The target was an HTH cro/C1-type domain-containing protein, possibly represented here by just one domain.

Target sequence: MFVKPNAFMLLREERLKQRLTQRELAKKMGFNSPQRLANIEYGHGNLTLENALIAAKALNVSSSLFISDKVKQYV

The binder was an antibody Fv that began as: VH: EVKLVESGGDLVKPGGSLKLSCAASGFTFSEYSMSWVRQTPDKRLEWVATILRSGSVTYYPDSVKGRFTISRDNAKNTLYLQIDSLKSEDTAIYFCARSYYGIAMDYWGQGTSVTVSS VL: DIVMTQSPATLSVTPGDRVSLSCRASQTVDNYAHWYQQKSHESPRLLIKFAKELESGIPSRFSGSGSGSDFTLSINSVEPEDVGVYYCQNSMNLPFTFGGGTKLEIK

A model of the two together, with the target as the first chain:
Amino acid sequence: MFVKPNAFMLLREERLKQRLTQRELAKKMGFNSPQRLANIEYGHGNLTLENALIAAKALNVSSSLFISDKVKQYV
Amino acid sequence: EVKLVESGGDLVKPGGSLKLSCAASGFTFSEYSMSWVRQTPDKRLEWVATILRSGSVTYYPDSVKGRFTISRDNAKNTLYLQIDSLKSEDTAIYFCARSYYGIAMDYWGQGTSVTVSS
Amino acid sequence: DIVMTQSPATLSVTPGDRVSLSCRASQTVDNYAHWYQQKSHESPRLLIKFAKELESGIPSRFSGSGSGSDFTLSINSVEPEDVGVYYCQNSMNLPFTFGGGTKLEIK
Repeated sequence: MFVKPNAFMLLREERLKQRLTQRELAKKMGFNSPQRLANIEYGHGNLTLENALIAAKALNVSSSLFISDKVKQYV
Repeated sequence: EVKLVESGGDLVKPGGSLKLSCAASGFTFSEYSMSWVRQTPDKRLEWVATILRSGSVTYYPDSVKGRFTISRDNAKNTLYLQIDSLKSEDTAIYFCARSYYGIAMDYWGQGTSVTVSS
Repeated sequence: DIVMTQSPATLSVTPGDRVSLSCRASQTVDNYAHWYQQKSHESPRLLIKFAKELESGIPSRFSGSGSGSDFTLSINSVEPEDVGVYYCQNSMNLPFTFGGGTKLEIK
């Protein structure tokens, strides 16, 4: 079970769909600053399995949005 | 058969603008992330933009951020790249590419040539 | 930015030779490295994704190996049609970056 290779992009997409700022989502995720989330959304902060699960809970979406059992994915 | 056809490349002066287009066929365009990659005269490849399937999420390297705008029209199966404030270092062949997961370019067009010269 | 360094810059071979092309990342990219081939006057095409996964339609003489920061593209018996430039690409972090390429030639 692994975080999807593009999960950081999907996280940003879902945040924008819900009309949340990085500050608002970072707070919901328990981050001390929006910069940590900004780094994650640009592929610089490594979206760990733990943070992917925290993000899914904070966004009230299925963890399957970010997490996969396989490296190969359909689009 | 997946097909990508770029157009809109031209000879322009520094400070000018261009809009590149990429017509897509042979796949469900609205289900795929798309990218632009350019090849400079020294044959180096440089990623310049990615857009997710809905069009709402875009990414750019610092070298083009603020000057380049990627967009898509899913109803027309067309990808765009607006290039503003052109510099001589933007001289390149610009390829439209379909992006596997938004991160690898599994199909490429033939490219359109942009030359920035005074 | 992650720098992808390819060596050698040019490789001259005889048909039938086994060859290996090197790509090194300036920091770990796990398996998020991809290989492209560009023949003269053509667009790049994807050969290998995720370091080792051969793309559909690519001849089985091509293979990829490595993980972390060191990656190798191998051709177990070079054919004349394999002449071209080979690029590796980082997709671990933005910006996505390409190596400078290895030109494969026939003697």

Binder residues carry H: or L: for the heavy or light chain, target residues have no prefix, and numbering is sequential along each chain. The site comprised helical residues F8, M9, R12, E13, L16, K17, E41 and Y42 and loop residues P5, N6, G43 and H44. All structures were modelled, and effects on binding were predicted from them rather than measured.

At the start, H:L52, H:S54 and H:V57 of CDR-H2 gathered around E13, while H:Y59 lay against F8, M9, R12 and Y42. H:Y101, L:Y32 and L:F50 met P5. In CDR-L3, L:N93 contacted G43, L:L94 contacted F8 and Y42, and L:F96 contacted M9.

## Round 1

L:M92Q + L:N93Q left predicted affinity about the same, so the starting design remained the current lead. L:M92 had only grazed G43 and N46, whereas L:Q92 hydrogen-bonded to N46. L:Q93 kept the G43 contact and added packing and a hydrogen bond with H44. The new bonds may only have repaid the cost of taking polar groups out of water.

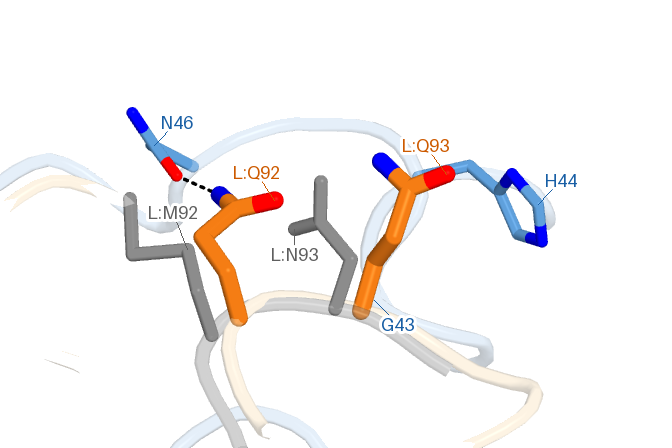
L:M92Q + L:N93Q beside G43, H44 and N46, with old side chains gray, new ones orange and target residues blue. Dashes in these pictures mark polar contacts in a single prediction; the text counts only contacts that most of the models share.

## Round 2

H:E31S + H:Y100N gave a poorer predicted binder and was dropped. Neither position, in CDR-H1 and CDR-H3 respectively, touched the target consistently before or after. Elsewhere, H:R53 gained a salt bridge to E13, but H:S54 lost its hydrogen bond to E13 and H:Y101 left P5. The harm was probably indirect, through changed loop positions.

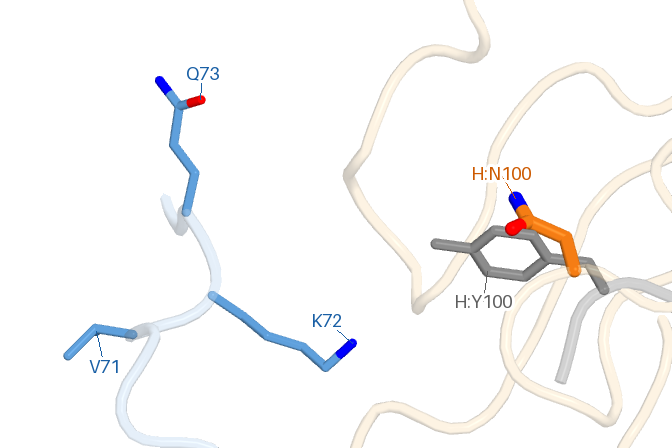
H:Y100N with target residues V71, K72 and Q73.

## Round 3

With H:S56Y + L:Y32Q, predicted affinity rose, and the variant became the current lead. In CDR-H2, H:S56 had brushed E13 and L16, and the tyrosine brushed only L16. In CDR-L1, glutamine preserved the packing on P5. L:F50 gained contact with Y74, while H:Y101 lost P5. The added aromatic packing may have helped, but neither replacement could be credited alone.

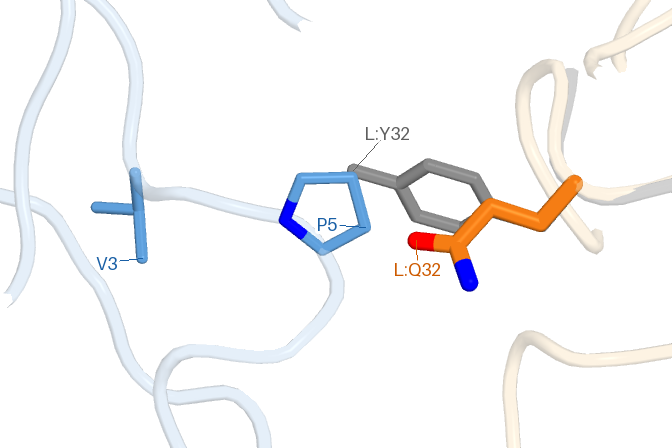
L:Y32Q with target residues V3 and P5.

## Round 4

L:F50W + L:P95I sent computed binding sharply down and was rejected. L:F50 in CDR-L2 had rested against P5 and Y74, while L:P95 had no lasting target contact. The variant could not be placed reliably, leaving its contacts unknown. Tryptophan may have been too bulky, or losing the rigid proline may have reshaped CDR-L3.

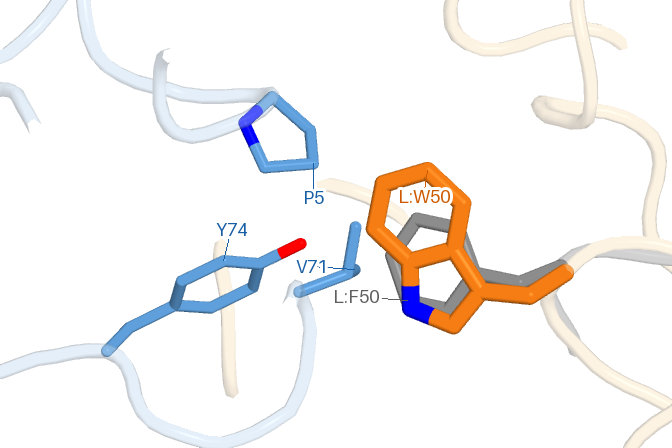
L:F50W laid onto the earlier design's pose, with P5, V71 and Y74.

## Round 5

H:S54T + H:Y59E was far inferior to the current lead by the score. H:S54 had hydrogen-bonded to E13, and H:Y59 had packed against M9, R12 and Y42 while bonding to the E41 backbone. No dependable binding mode emerged. Glutamate removed a broad ring and would have put negative charge near E41, a plausible penalty, though the threonine's extra methyl could also have mattered.

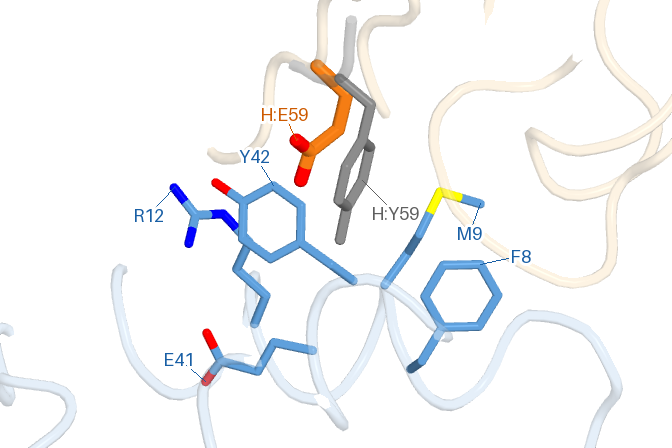
H:Y59E with F8, M9, R12, E41 and Y42.

## Round 6

Predicted affinity fell steeply with H:Y59R + L:N31L, and the current lead stood. L:N31 in CDR-L1 had made no persistent contact, and the variant's placement was uncertain. Suspicion therefore fell mainly on H:R59, whose flexible, positive side chain would replace a ring lying against the likewise positive R12.

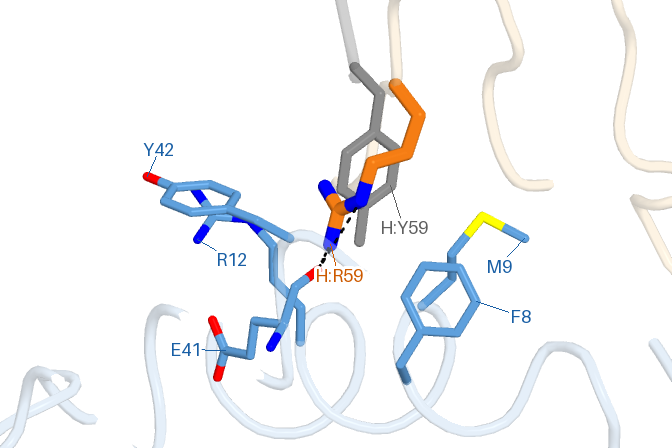
H:Y59R with F8, M9, R12, E41 and Y42.

## Round 7

H:Y100R + L:P95Q was predicted to be very harmful and was discarded. H:Y100 had merely skimmed Y74, and L:P95 had no regular partner, so direct contacts did not explain why the complex became poorly defined. Both positions had now featured in other losing pairs, suggesting that they might support the shapes of CDR-H3 and CDR-L3.

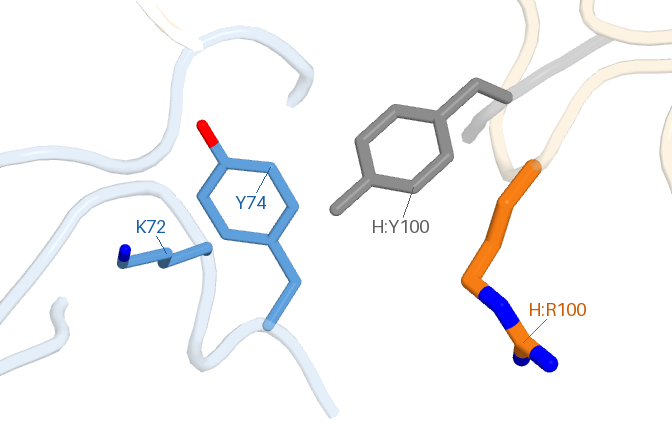
H:Y100R laid onto the earlier design's pose, with K72 and Y74.

## Round 8

H:Y101H + L:L94I sent computed binding sharply up and became the current lead. H:H101 kept the backbone hydrogen bond to N6 but gave up the tyrosine's packing and hydrogen bond with Y74. L:I94 retained leucine's packing on F8 and Y42 and its backbone bond to H44, and added a backbone-to-backbone hydrogen bond with Y42. Isoleucine branches closer to the main chain and may have steadied the loop for that pairing, although the histidine's share was not separated.

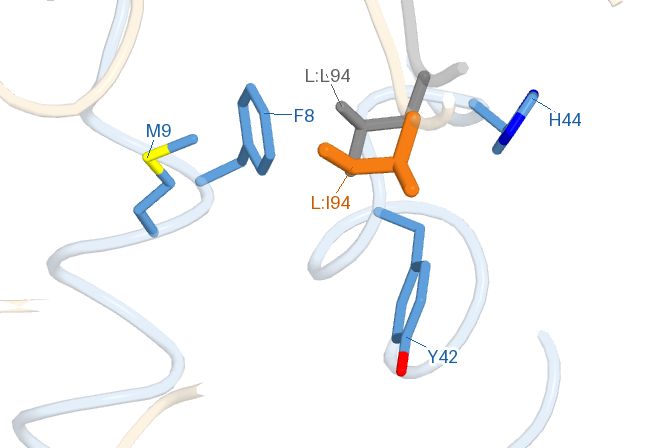
L:L94I with F8, M9, Y42 and H44.

## Round 9

L:N93G + L:I94R made a much poorer predicted binder and was not kept. L:N93 had lain against G43 and H44, next to the packing and backbone bonds of L:I94. The new contacts could not be established. Glycine may have loosened the loop, and charged arginine probably suited the rings of F8 and Y42 less well than compact, nonpolar isoleucine.

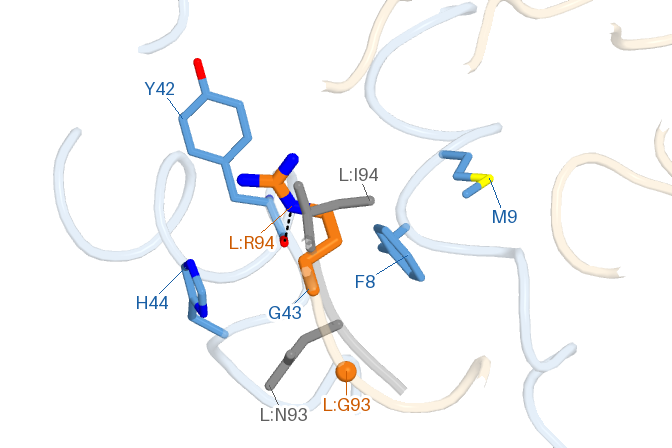
L:N93G + L:I94R with F8, M9, Y42, G43 and H44.

## Round 10

After H:V57I + H:Y59R, predicted affinity fell far below the current lead's. H:V57 had packed against R12 and E13, beside the H:Y59 ring, and the variant found no convincing orientation. Isoleucine added only one carbon, whereas arginine had now fared badly with different partners, making loss of the tyrosine the likelier cause.

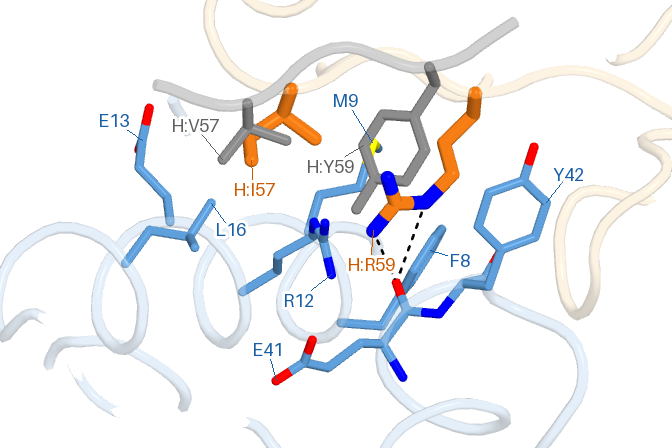
H:V57I + H:Y59R with F8, M9, R12, E13, L16, E41 and Y42.

## Round 11

H:S33D + L:F96L was predicted to be helpful and was carried into the current lead. Neither serine nor aspartate at this CDR-H1 position held a target contact, and the smaller L:L96 lost phenylalanine's packing on M9. Elsewhere, H:Y56 settled against L16. The local contacts did not explain the gain, which may have come from a small adjustment in how the Fv sat.

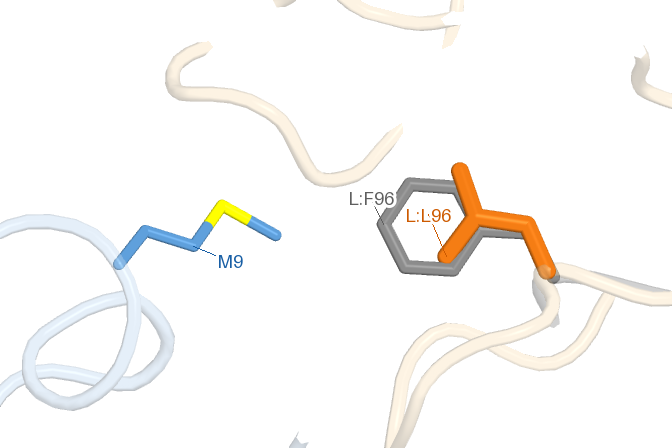
L:F96L with target residue M9.

## Round 12

Computed binding went down with H:H101Y + L:I94L, which restored the starting residues, so the current lead was retained. H:Y101 still bonded to N6 through its backbone. L:L94 still met F8, Y42 and H44 but lost the backbone pairing with Y42. H:Y60 gained a backbone hydrogen bond to Y42, while H:Y56 lost its packing on L16. This supported round 8, again without separating the replacements.

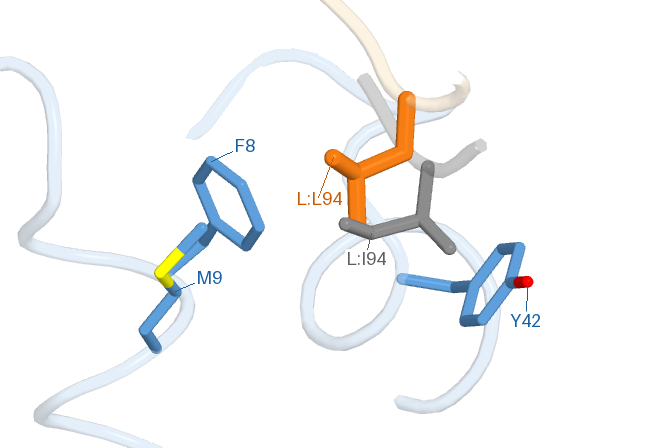
L:I94L with F8, M9 and Y42.

## Round 13

H:Y59L + L:F50W was greatly inferior by the score and was set aside. The modelled complex was too uncertain to read. Leucine was hydrophobic but lacked both the flat ring that had covered M9, R12 and Y42 and a hydroxyl for the E41 backbone. Tryptophan, also present in round 4, may have crowded P5 where L:F50 had fitted.

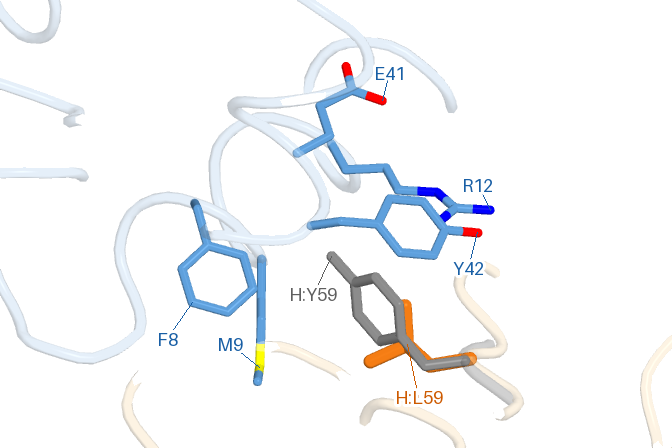
H:Y59L laid onto the earlier design's pose, with F8, M9, R12, E41 and Y42.

## Round 14

H:Y56N + H:I103T lowered predicted affinity greatly and was rejected. H:Y56 had packed against L16 and K17, but asparagine held no stable contact. H:I103 in CDR-H3 had packed against P5 and N6, but threonine only grazed P5. The binder also shifted on the target, perhaps because these smaller, polar side chains left too little nonpolar surface to hold it in place.

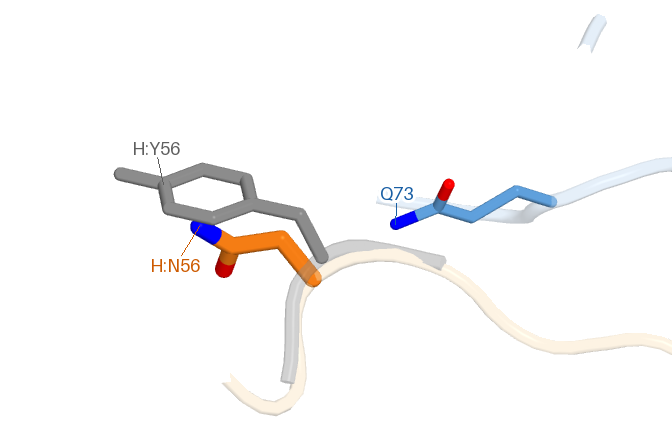
H:Y56N with target residue Q73, the old binder laid onto the new pose.

## Round 15

H:G102I + L:I94W was predicted to be strongly harmful, leaving the current lead unchanged. H:G102 had lightly touched M9, and L:I94 had fitted against F8 and Y42. No trustworthy arrangement was found for the variant. Both replacements added bulk, so crowding was plausible, and isoleucine may also have blocked a CDR-H3 conformation available to glycine.

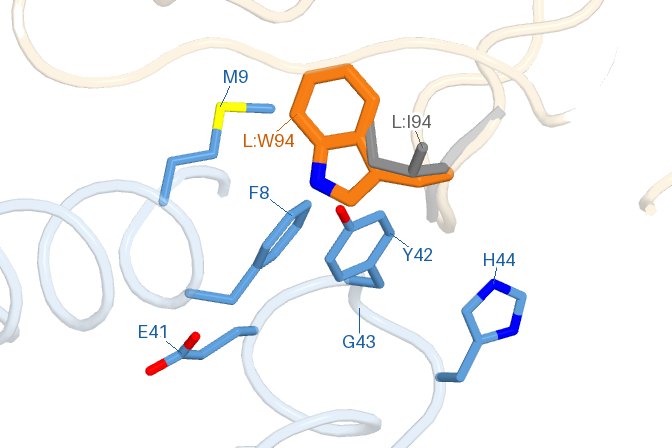
L:I94W laid onto the earlier design's pose, with F8, M9, E41, Y42, G43 and H44.

## Round 16

Computed binding dropped a long way with H:Y59L + L:I94S, and the pair was discarded. Both original side chains had packed on Y42, and without them the binder had no well-defined position. Serine offered little nonpolar surface to F8 and Y42, probably compounding the loss of the H:Y59 ring and hydroxyl.

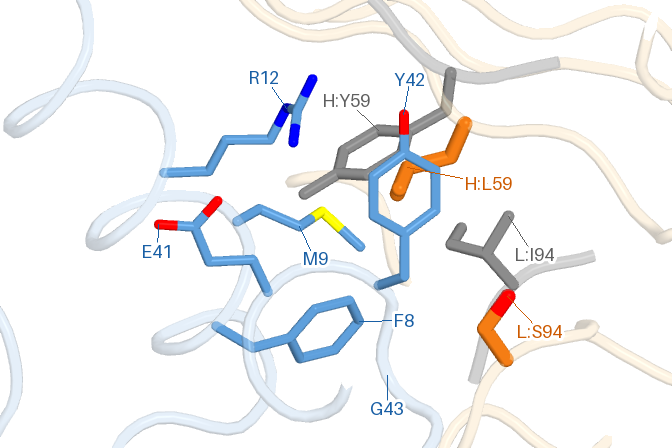
H:Y59L + L:I94S with F8, M9, R12, E41, Y42 and G43.

## Round 17

H:L52G + H:Y56N was a far poorer predicted binder than the current lead. Leucine's packing on M9 and E13 dwindled to a light touch, and H:N56 only brushed E13 and L16 where tyrosine had covered L16 and K17. H:Y59 traded R12 for F8, and L:N93 left G43 and H44. A new H:T58 backbone bond to R12 and H:H101 packing on N6 apparently could not offset the thinner coverage of the helix.

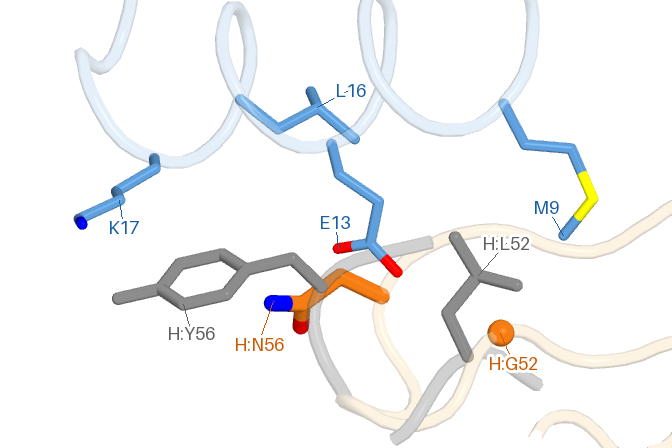
H:L52G + H:Y56N with M9, E13, L16 and K17.

## Round 18

With H:Y56S + L:I94L, predicted affinity fell, and neither replacement was kept. Serine merely grazed E13 and L16, giving up the packing on L16 and K17. L:L94 kept F8 but lost Y42 and H44, pairing its backbone with G43 instead. H:Y59 again traded R12 for F8, and L:N93 lost H44. Reduced helix coverage and altered backbone pairing may both have contributed.

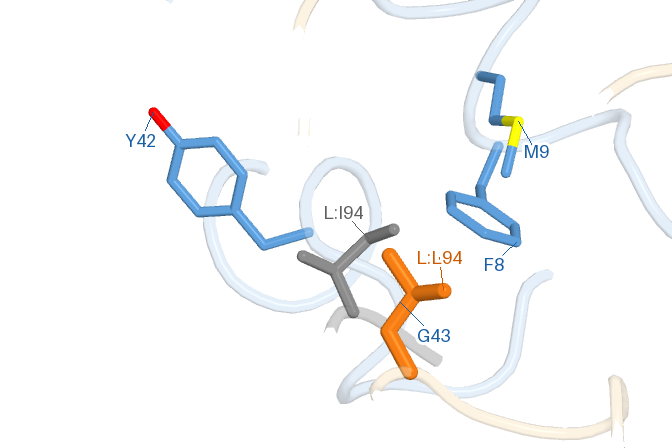
L:I94L with F8, M9, Y42 and G43.

## The resulting design

The best design came from round 11 and was a far better predicted binder than the start. It carried H:S33D + H:S56Y + H:Y101H + L:Y32Q + L:L94I + L:F96L.

Final sequence: VH: EVKLVESGGDLVKPGGSLKLSCAASGFTFSEYDMSWVRQTPDKRLEWVATILRSGYVTYYPDSVKGRFTISRDNAKNTLYLQIDSLKSEDTAIYFCARSYHGIAMDYWGQGTSVTVSS VL: DIVMTQSPATLSVTPGDRVSLSCRASQTVDNQAHWYQQKSHESPRLLIKFAKELESGIPSRFSGSGSGSDFTLSINSVEPEDVGVYYCQNSMNIPLTFGGGTKLEIK

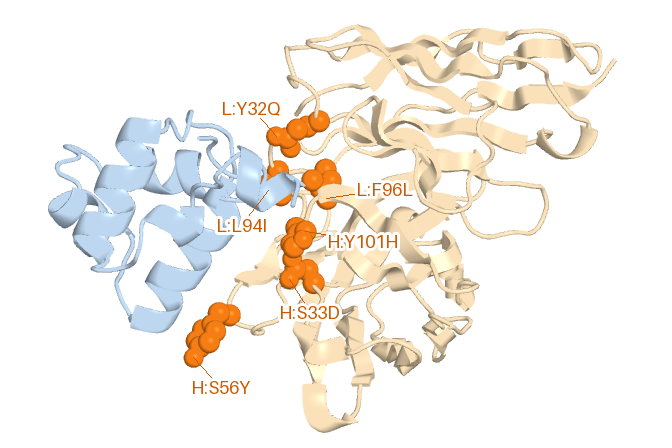
The whole final complex, with the target pale blue, the binder pale orange and side chains that differ from the start as orange spheres.

Because replacements came in pairs, preferences at single positions remained inferences. The predictions favored H:Y59, with its ring against M9, R12 and Y42 and its hydrogen bond to the E41 backbone. They also favored a compact, branched hydrophobe in L:I94, packing on F8 and Y42 while its backbone bonded to Y42 and H44.

Along the helix, the preferred design used aliphatic H:L52 and H:V57, a small hydrogen-bonding H:S54 at E13, and aromatic H:Y56 over L16 and K17. H:H101, H:I103 and L:F50 held the P5 and N6 loop, and L:N93, where glutamine was also tolerated, lay against G43 and H44.

The predictions argued against charged or aliphatic substitutes for H:Y59, against arginine, serine or tryptophan for L:I94, and against shrinking H:L52, H:Y56 or H:I103. Variants that enlarged L:F50 or H:G102, or replaced L:P95 or H:Y100, also fared poorly. Overall, they favored closely fitted nonpolar packing supported by backbone hydrogen bonds, while the extra polar contacts near H44 and N46 brought no predicted gain.